The target is a CdiI immunity protein domain-containing protein from Pseudomonas.

Target sequence: MTKSSDMVVLRSLLFVFDIENTIDEAREEVIVSKDINADSELVELFDSLLKSDFLIFQSHEREWFIERISFYLGEGANFDEIFSRITTYFDDDVKDQRHFMRVLLSCLKRYQSEGAENS

Starting binder sequence: SRRRPPTDQEVREILEAMAELPLELSPSSVLRIASRHVAPFLPEDQAEIIRQVEEIIAEHQREFAALQ

Computed backbone of the complex, before any changes:
């Protein structure tokens, strides 16, 4: 089952890190300061820059993102459609795209739980 | 940092993604996602793609209303 359209939508979660998608120097400095291949630093980066963008979505929309990422991880997806189509401020290459997505998924689940309590 | 025209493939990919999925996302969320995708493009190209996404949303709403 091909889901190119899913990947287009999922890619939008990472546009906060994209060079071409709106920038300020403070955000760039935060991004370049983190080792995105160290889990704790990646989590800090998601918490500081991605969490607020995710919480703008409605609860059932956030569930869609979570379910789709979980599904593709279970299918063995490599996520090249996401990572090949963005140019990030990351100082290092993402060594393991699937691991990056697993960390992201873990963070999104936490944000969804926190967002549900505050709504 | 310089805005550029989109390729035909880039335009097609965006519009097909917005049109093909059963939209779990609200119109405002669809537009938010589309806006992120078109940000690298020249302003006139951004506006044209967003106009087409708005028409996709409107057609979906008309189809839903017709089923009532």
């Amino acid at each position: 089952m091909t889901k190119s359209s899913d990947m287009v939508v999922l890619r939008s979660l990472l546009f906060v890190f994209d060079i071409e998608n709106t920038i300020d120097e403070a955000r760039e400095e935060v991004i370049v300061s983190k080792d995105i291949n160290a889990d704790s630093e990646l989590v800090e980066l998601f918490d500081s820059l991605l969490k607020s963008d995710f919480l703008i979505f409605q609860s059932h929309e956030r569930e869609w993102f979570i379910e789709r990422i979980s599904f593709y991880l279970g299918e063995g997806a490599n996520f090249d459609e996401i990572f090949s189509r963005i140019t990030t401020y990351f100082d290092d290459d993402v060594k393991d795209q699937r691991h990056f997505m697993r960390v992201l998924l873990s963070c999104l689940k936490r944000y969804q739980s926190e967002g549900a309590e505050n709504s | 940092s310089r805005r550029r025209p989109p390729t035909d493939q880039e335009v097609r990919e965006i519009l097909e993604a917005m049109a093909e999925l059963p939209l779990e996302l609200s119109p405002s969320s669809v537009l938010r996602i589309a806006s992120r995708h078109v940000a690298p493009f020249l302003p006139e190209d951004q506006a044209e793609i967003i106009r087409q996404v708005e028409e996709i949303i409107a057609e979906h709403q008309r189809e839903f209303a017709a089923l009532q």

All structures and binding outcomes here come from computation, and none has been measured in an experiment.

## Design 1: E13F

Glu13, in the binder's first helix, rests against the target's Val8 and forms salt bridges with its Arg11 and Arg85. E13F puts an aromatic ring in place of the acid.

Predicted affinity is lower, so the starting sequence remains the working design, on which the next swap is made. Phe13 lies against Val8 and Arg85, but this contact probably cannot repay the loss of charge pairing.

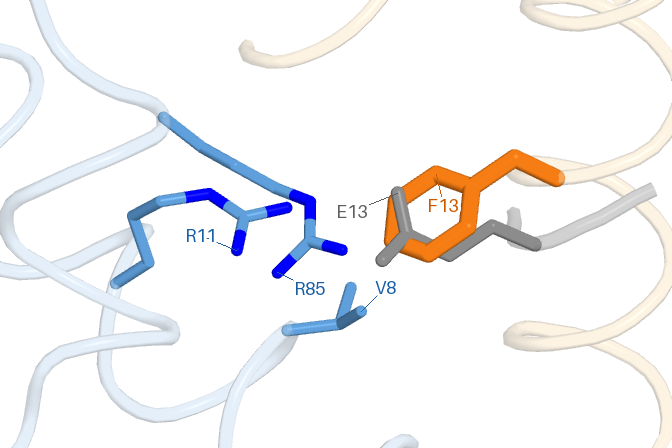
E13F beside target Val8, Arg11 and Arg85, with the old side chain in gray, the new one in orange and target residues in blue. Here and below, any dashes link polar atoms that lie close in one sampled model; the text goes by what most predictions agree on, which may be fewer bonds.

## Design 2: S26R

Ser26 sits in the loop between the binder's first two helices, hydrogen bonding to target Glu61 through both backbone and side chain. S26R makes it long and positively charged.

This is a better predicted binder and becomes the working design. Arg26 keeps the backbone bond, forms a salt bridge with Glu61, lies against target Gln58 and hydrogen bonds to the backbone of target Ile56. Its longer reach may be what helps, though contacts shift elsewhere too. Binder Glu20 gains hydrogen bonds to target Thr2, for example, while binder Glu13 loses its hold on target Val8 and Arg11.

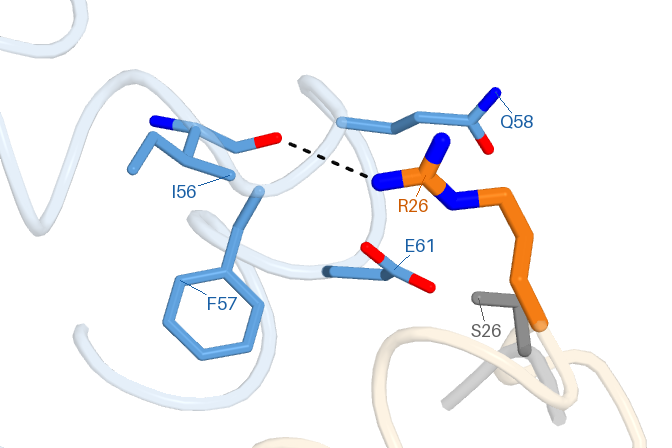
S26R with target Ile56, Phe57, Gln58 and Glu61.

## Design 3: Q9F

Q9F places a ring in the binder's first helix, where Gln9 has no lasting contact with the target.

Predicted affinity is essentially unchanged, and the swap is set aside. Phe9 only grazes target Arg85, while binder Glu13 regains target Val8 and Arg11. The position seems too peripheral for a ring to bury much surface.

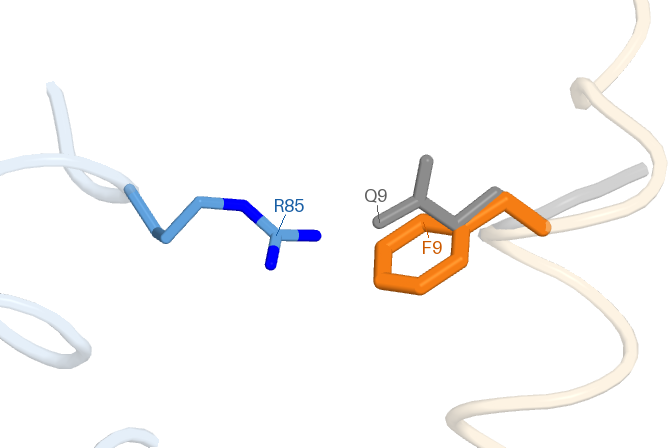
Q9F with target Arg85.

## Design 4: S29Y

Ser29, in the binder's second helix, sits against target Phe57 and hydrogen bonds to Glu61. S29Y keeps a hydroxyl but mounts it on a large ring.

The design is expected to be a far weaker binder, so Ser29 stays. Tyr29 contacts target Phe57, Glu61 and Phe65 without making the hydrogen bond, and binder Pro22, Glu24 and Leu25 all lose contacts. The ring likely needs more room than the site offers and pushes the neighboring loop away.

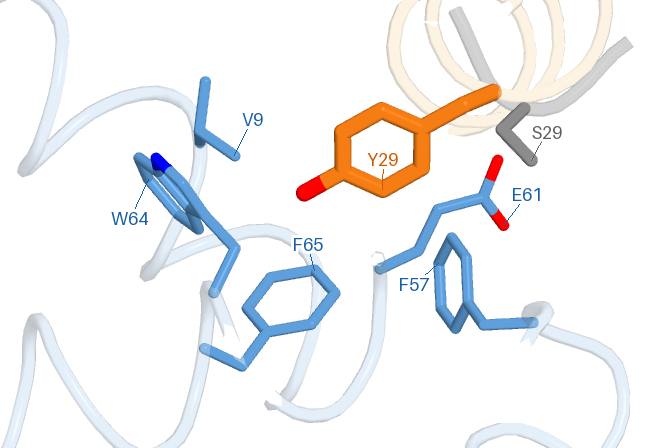
S29Y among target Val9, Phe57, Glu61, Trp64 and Phe65.

## Design 5: E20G

The binder's Glu20, at the end of its first helix, hydrogen bonds to target Thr2 and Ser5. E20G removes the side chain altogether.

Predicted affinity is higher, and Gly20 joins Arg26 in the working design. The glycine merely brushes target Met1, while binder Arg32 gains contact with target Ile56. These contacts do not readily explain the gain. Perhaps the old bonds did not repay the cost of stripping water from a charged group, or glycine eases the turn out of the helix.

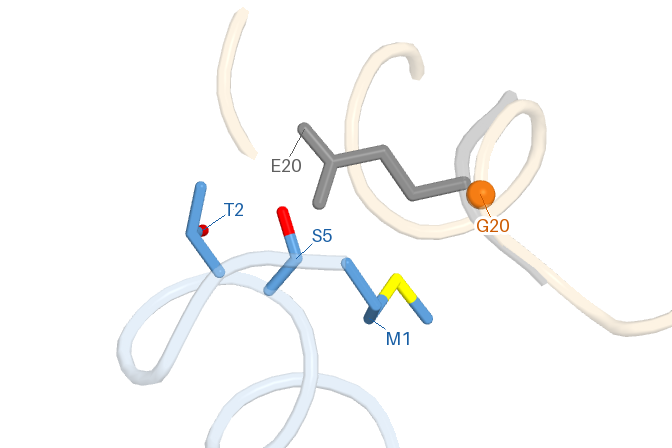
E20G near target Met1, Thr2 and Ser5.

## Design 6: I33F

Ile33, in the binder's second helix, nestles against the target's Val9 and Phe57. I33F keeps the position hydrophobic and enlarges it.

The result is a much poorer predicted binder and is dropped. The model cannot place this binder on the target reliably, so there are no new contacts to read. A rigid ring is plausibly too large for the space that isoleucine fills.

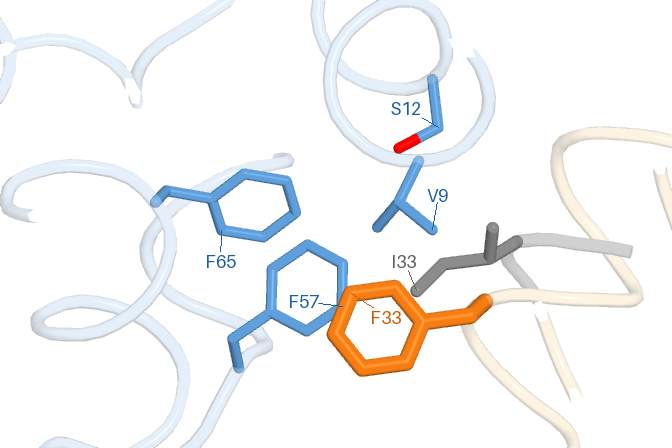
I33F with target Val9, Ser12, Phe57 and Phe65.

## Design 7: I33T

I33T replaces the same isoleucine, which touches target Val9 and Phe57, with a smaller branched residue bearing a hydroxyl.

Predicted affinity is far lower, and Ile33 is retained. Thr33 makes only glancing contact with target Val9, Ser12 and Phe57. Binder Leu21 loses target Trp64, although binder Arg32 gains a salt bridge to target Asp53. The likely cost is looser packing combined with a polar group in a greasy site.

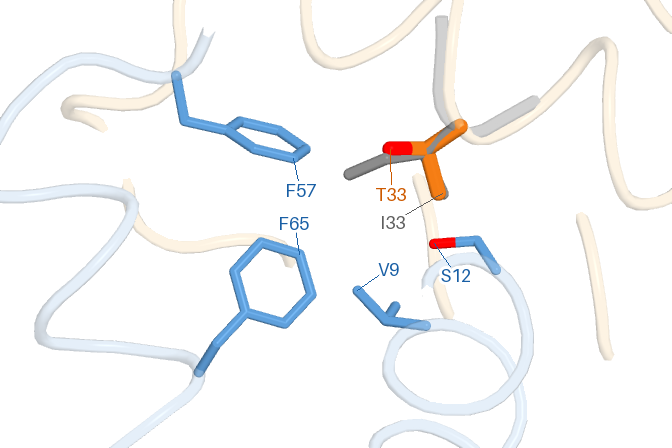
I33T with target Val9, Ser12, Phe57 and Phe65.

## Design 8: E24R

Glu24, in the binder's loop, uses its backbone to hydrogen bond to target His60. E24R reverses the side chain's charge.

This design is expected to be a weaker binder and is not kept. Arg24 lies against target Met1 and Trp64, and the His60 bond is gone. Binder Pro22 and Ala39 lose contacts, and Ile33 moves from target Val9 to Ser12, suggesting that the binder settles into a less favorable position.

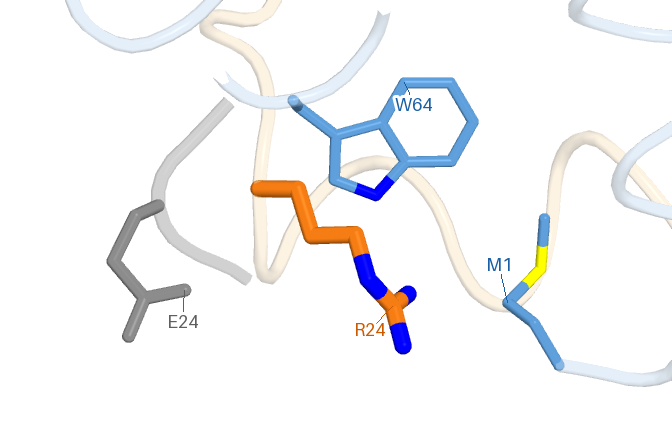
E24R with target Met1 and Trp64, the old binder overlaid on the new pose.

## Design 9: E24F

E24F puts an uncharged ring in place of binder Glu24, whose contact is the backbone bond to target His60.

Predicted affinity is lower, so Glu24 stays. Phe24 preserves that bond and adds packing against target His60 and Trp64, which leaves the decline unexplained by the contacts. Touching more of the target does not necessarily improve a prediction.

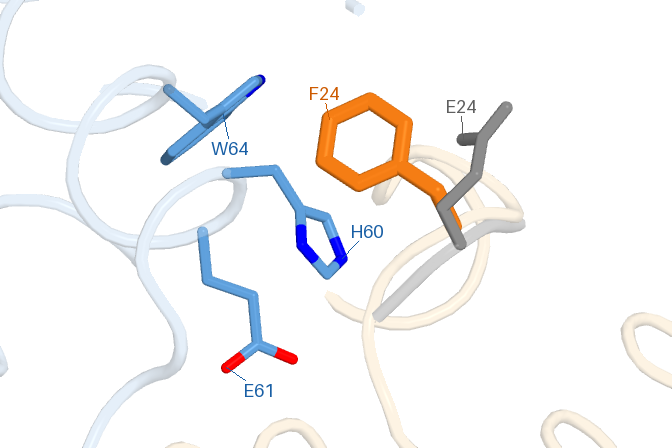
E24F beside target His60, Glu61 and Trp64.

## Design 10: E24I

With E24I, the loop residue that bonds to target His60 becomes a compact, branched hydrophobe.

Predicted affinity holds about level, and the working design is unchanged. Ile24 keeps the backbone bond and touches target Trp64, but binder Leu21 and Pro22 lose that same tryptophan, and Ile33 again shifts from target Val9 to Ser12. The swap appears to trade some contacts for others with no net benefit.

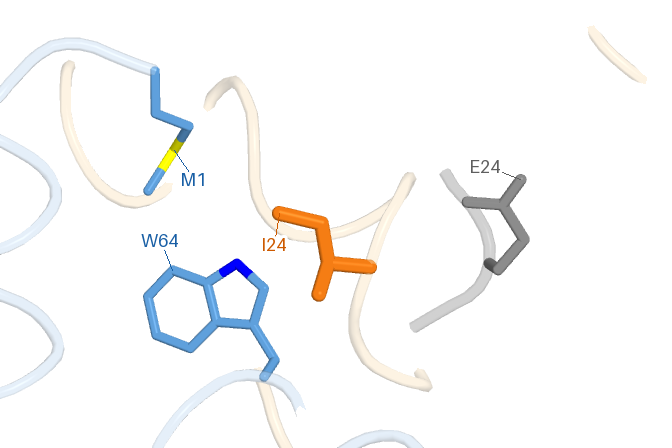
E24I with target Met1 and Trp64, the old binder overlaid on the new pose.

## Design 11: S29E

Binder Ser29 touches target Phe57 and hydrogen bonds to Glu61. S29E introduces a longer, negatively charged side chain.

This is a far poorer predicted binder, and the swap is discarded. No dependable bound arrangement emerges. Repulsion from Glu61 may contribute, but neutral tyrosine also fares badly here, so the simpler inference is that the site needs a small residue able to make serine's hydrogen bond.

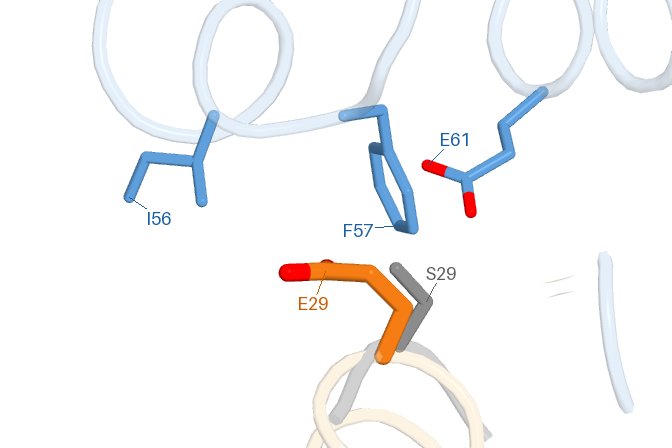
S29E near target Ile56, Phe57 and Glu61.

## Design 12: L25F

Leu25, in the binder's loop, leans on target Glu61. L25F exchanges it for a larger, flat hydrophobic side chain.

The design is expected to be a stronger binder, and Phe25 is carried forward with Gly20 and Arg26. The ring keeps the Glu61 contact and also reaches target Trp64, with no contacts lost elsewhere. Aromatic packing that leaves its neighbors undisturbed is the likely benefit.

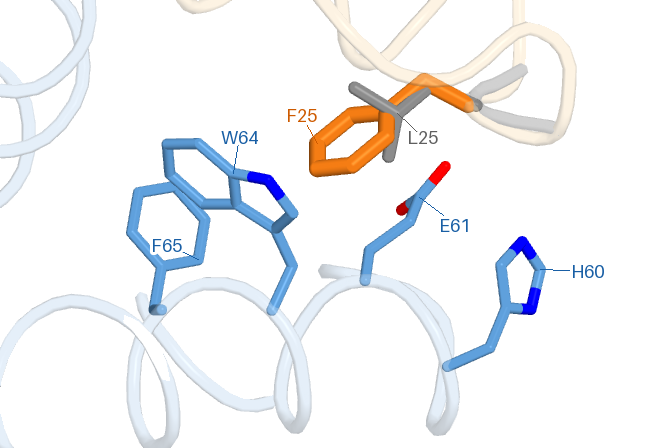
L25F with target His60, Glu61, Trp64 and Phe65.

## Design 13: F25R

Binder Phe25 now lies against target Glu61 and Trp64. F25R replaces the ring with a flexible, positively charged side chain.

Predicted affinity is much lower, and the working design keeps Phe25. Arg25 touches Glu61 without forming a salt bridge and makes no contact with Trp64. Binder Leu21 also loses Trp64, and Ala39 loses target Phe15. Despite the nearby acid, this position seems to call for nonpolar packing.

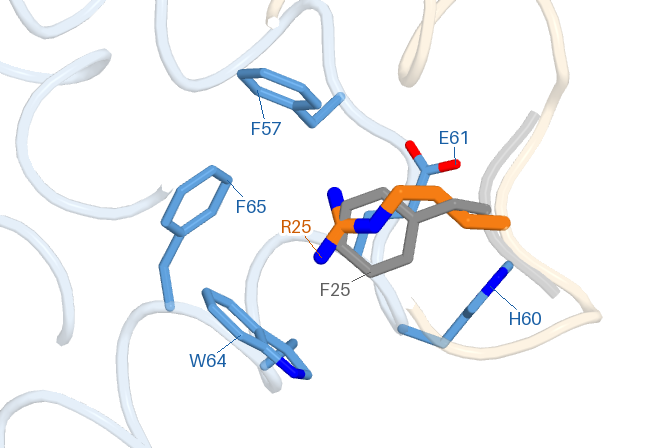
F25R among target Phe57, His60, Glu61, Trp64 and Phe65.

## Design 14: R36D

Arg36, in the binder's second helix, touches target Ser12 and Phe15, hydrogen bonds to the Ser12 backbone and forms a salt bridge with Asp53. R36D shortens it and reverses its charge.

The design is expected to bind about as well as before, and Arg36 is left in place. Asp36 retains only the Phe15 contact. The arginine's polar bonds may be worth little overall, as is common where water can compete for them.

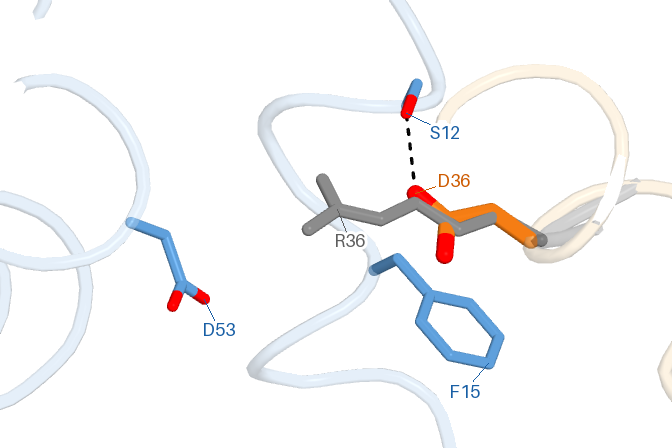
R36D beside target Ser12, Phe15 and Asp53.

## Design 15: L21F

Leu21, at the start of the binder's loop, contacts target Met1, Val9 and Trp64. L21F substitutes a bulkier aromatic side chain.

The swap gives a poorer predicted binder and is not adopted. Phe21 holds only Val9, and binder Ile33 slips from that valine to target Ser12. Leucine's branched shape probably fits among these residues better than a flat ring does.

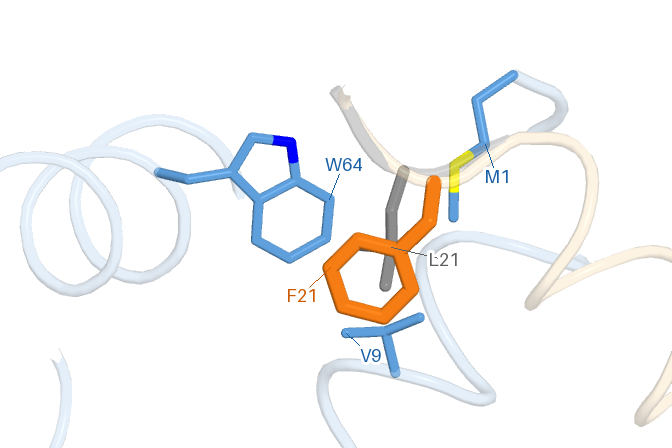
L21F with target Met1, Val9 and Trp64.

## Design 16: R26L

Binder Arg26 engages target Glu61 through a salt bridge and a backbone hydrogen bond, touches Gln58 and bonds to the Ile56 backbone. R26L removes the charge while keeping some bulk.

Predicted affinity barely moves, and Arg26 stays. Leu26 keeps just the Gln58 contact and the backbone bond to Glu61. This suggests that arginine's advantage over serine owes less to charge than to packing against Gln58, which leucine also provides.

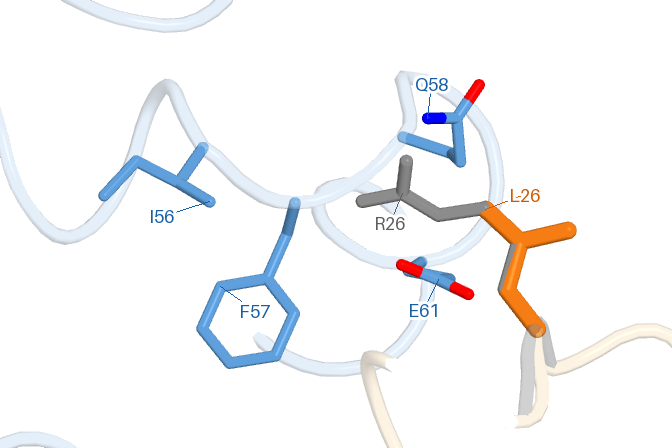
R26L with target Ile56, Phe57, Gln58 and Glu61.

## Design 17: R2E

Arg2 lies in the binder's N-terminal tail and has no persistent contact with the target. R2E turns it from positive to negative.

The design is neither a better nor a poorer predicted binder, so the swap is not carried forward. Glu2 finds no steady partner either, which is probably why its charge matters so little.

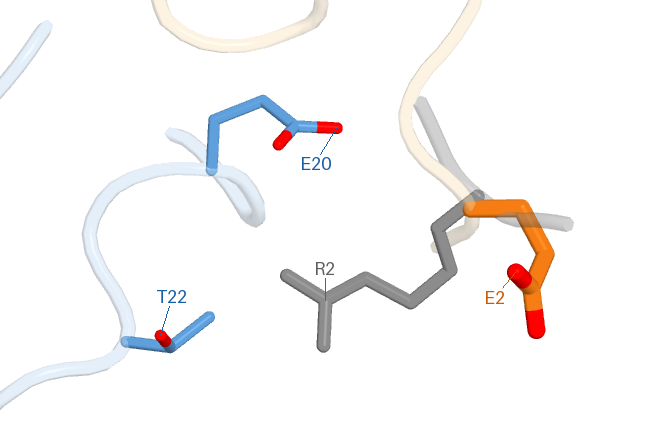
R2E with target Glu20 and Thr22.

## Design 18: I33V

I33V trims a carbon from binder Ile33, which rests on target Val9 and Phe57, leaving it branched and nonpolar.

Predicted affinity is about the same, and Ile33 remains. Val33 keeps both contacts, and binder Phe25 gains one with target Phe65. Valine and threonine are close in size, so the large loss with I33T more likely reflects polarity than shortening.

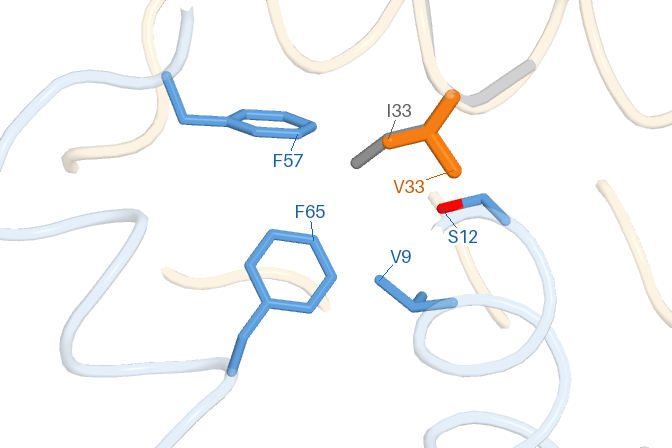
I33V with target Val9, Ser12, Phe57 and Phe65.

## What the predictions favor

The best design overall is Design 12, which carries E20G, L25F and S26R. Its predicted affinity is far higher than that of the starting binder, and its interface is modelled with confidence.

Final binder sequence: SRRRPPTDQEVREILEAMAGLPLEFRPSSVLRIASRHVAPFLPEDQAEIIRQVEEIIAEHQREFAALQ

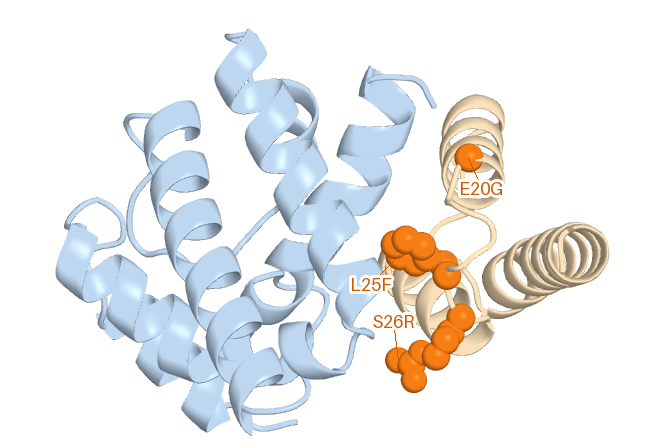
The whole final complex, with the target in pale blue, the binder in pale orange and side chains that differ from the start as orange spheres.

The predictions favor a binder whose loop and second helix fit closely over the target's Val9, Phe57 and Trp64 while hydrogen bonding to Glu61. In the binder's loop, that means leucine at position 21, phenylalanine at 25 and a side chain at 26 that reaches target Gln58, with arginine and leucine doing about equally well. Just before the loop, glycine is preferred to glutamate at 20. In the second helix, position 29 favors a small serine, and 33 a branched, nonpolar isoleucine or valine.

Around this core, glutamate is worth keeping at binder position 13, where it pairs with target Arg85, and at 24, where no replacement tried improves on it. Binder Ala17 and His37 both contact target Val8, but their preferences are untested. The swaps tried at 2, 9 and 36 make little difference.

The changes most to avoid, given their large predicted losses, are a bulky or acidic residue at 29, a ring or a polar group at 33, and arginine at 25. Phenylalanine at 13, 21 or 24 and arginine at 24 are also disfavored.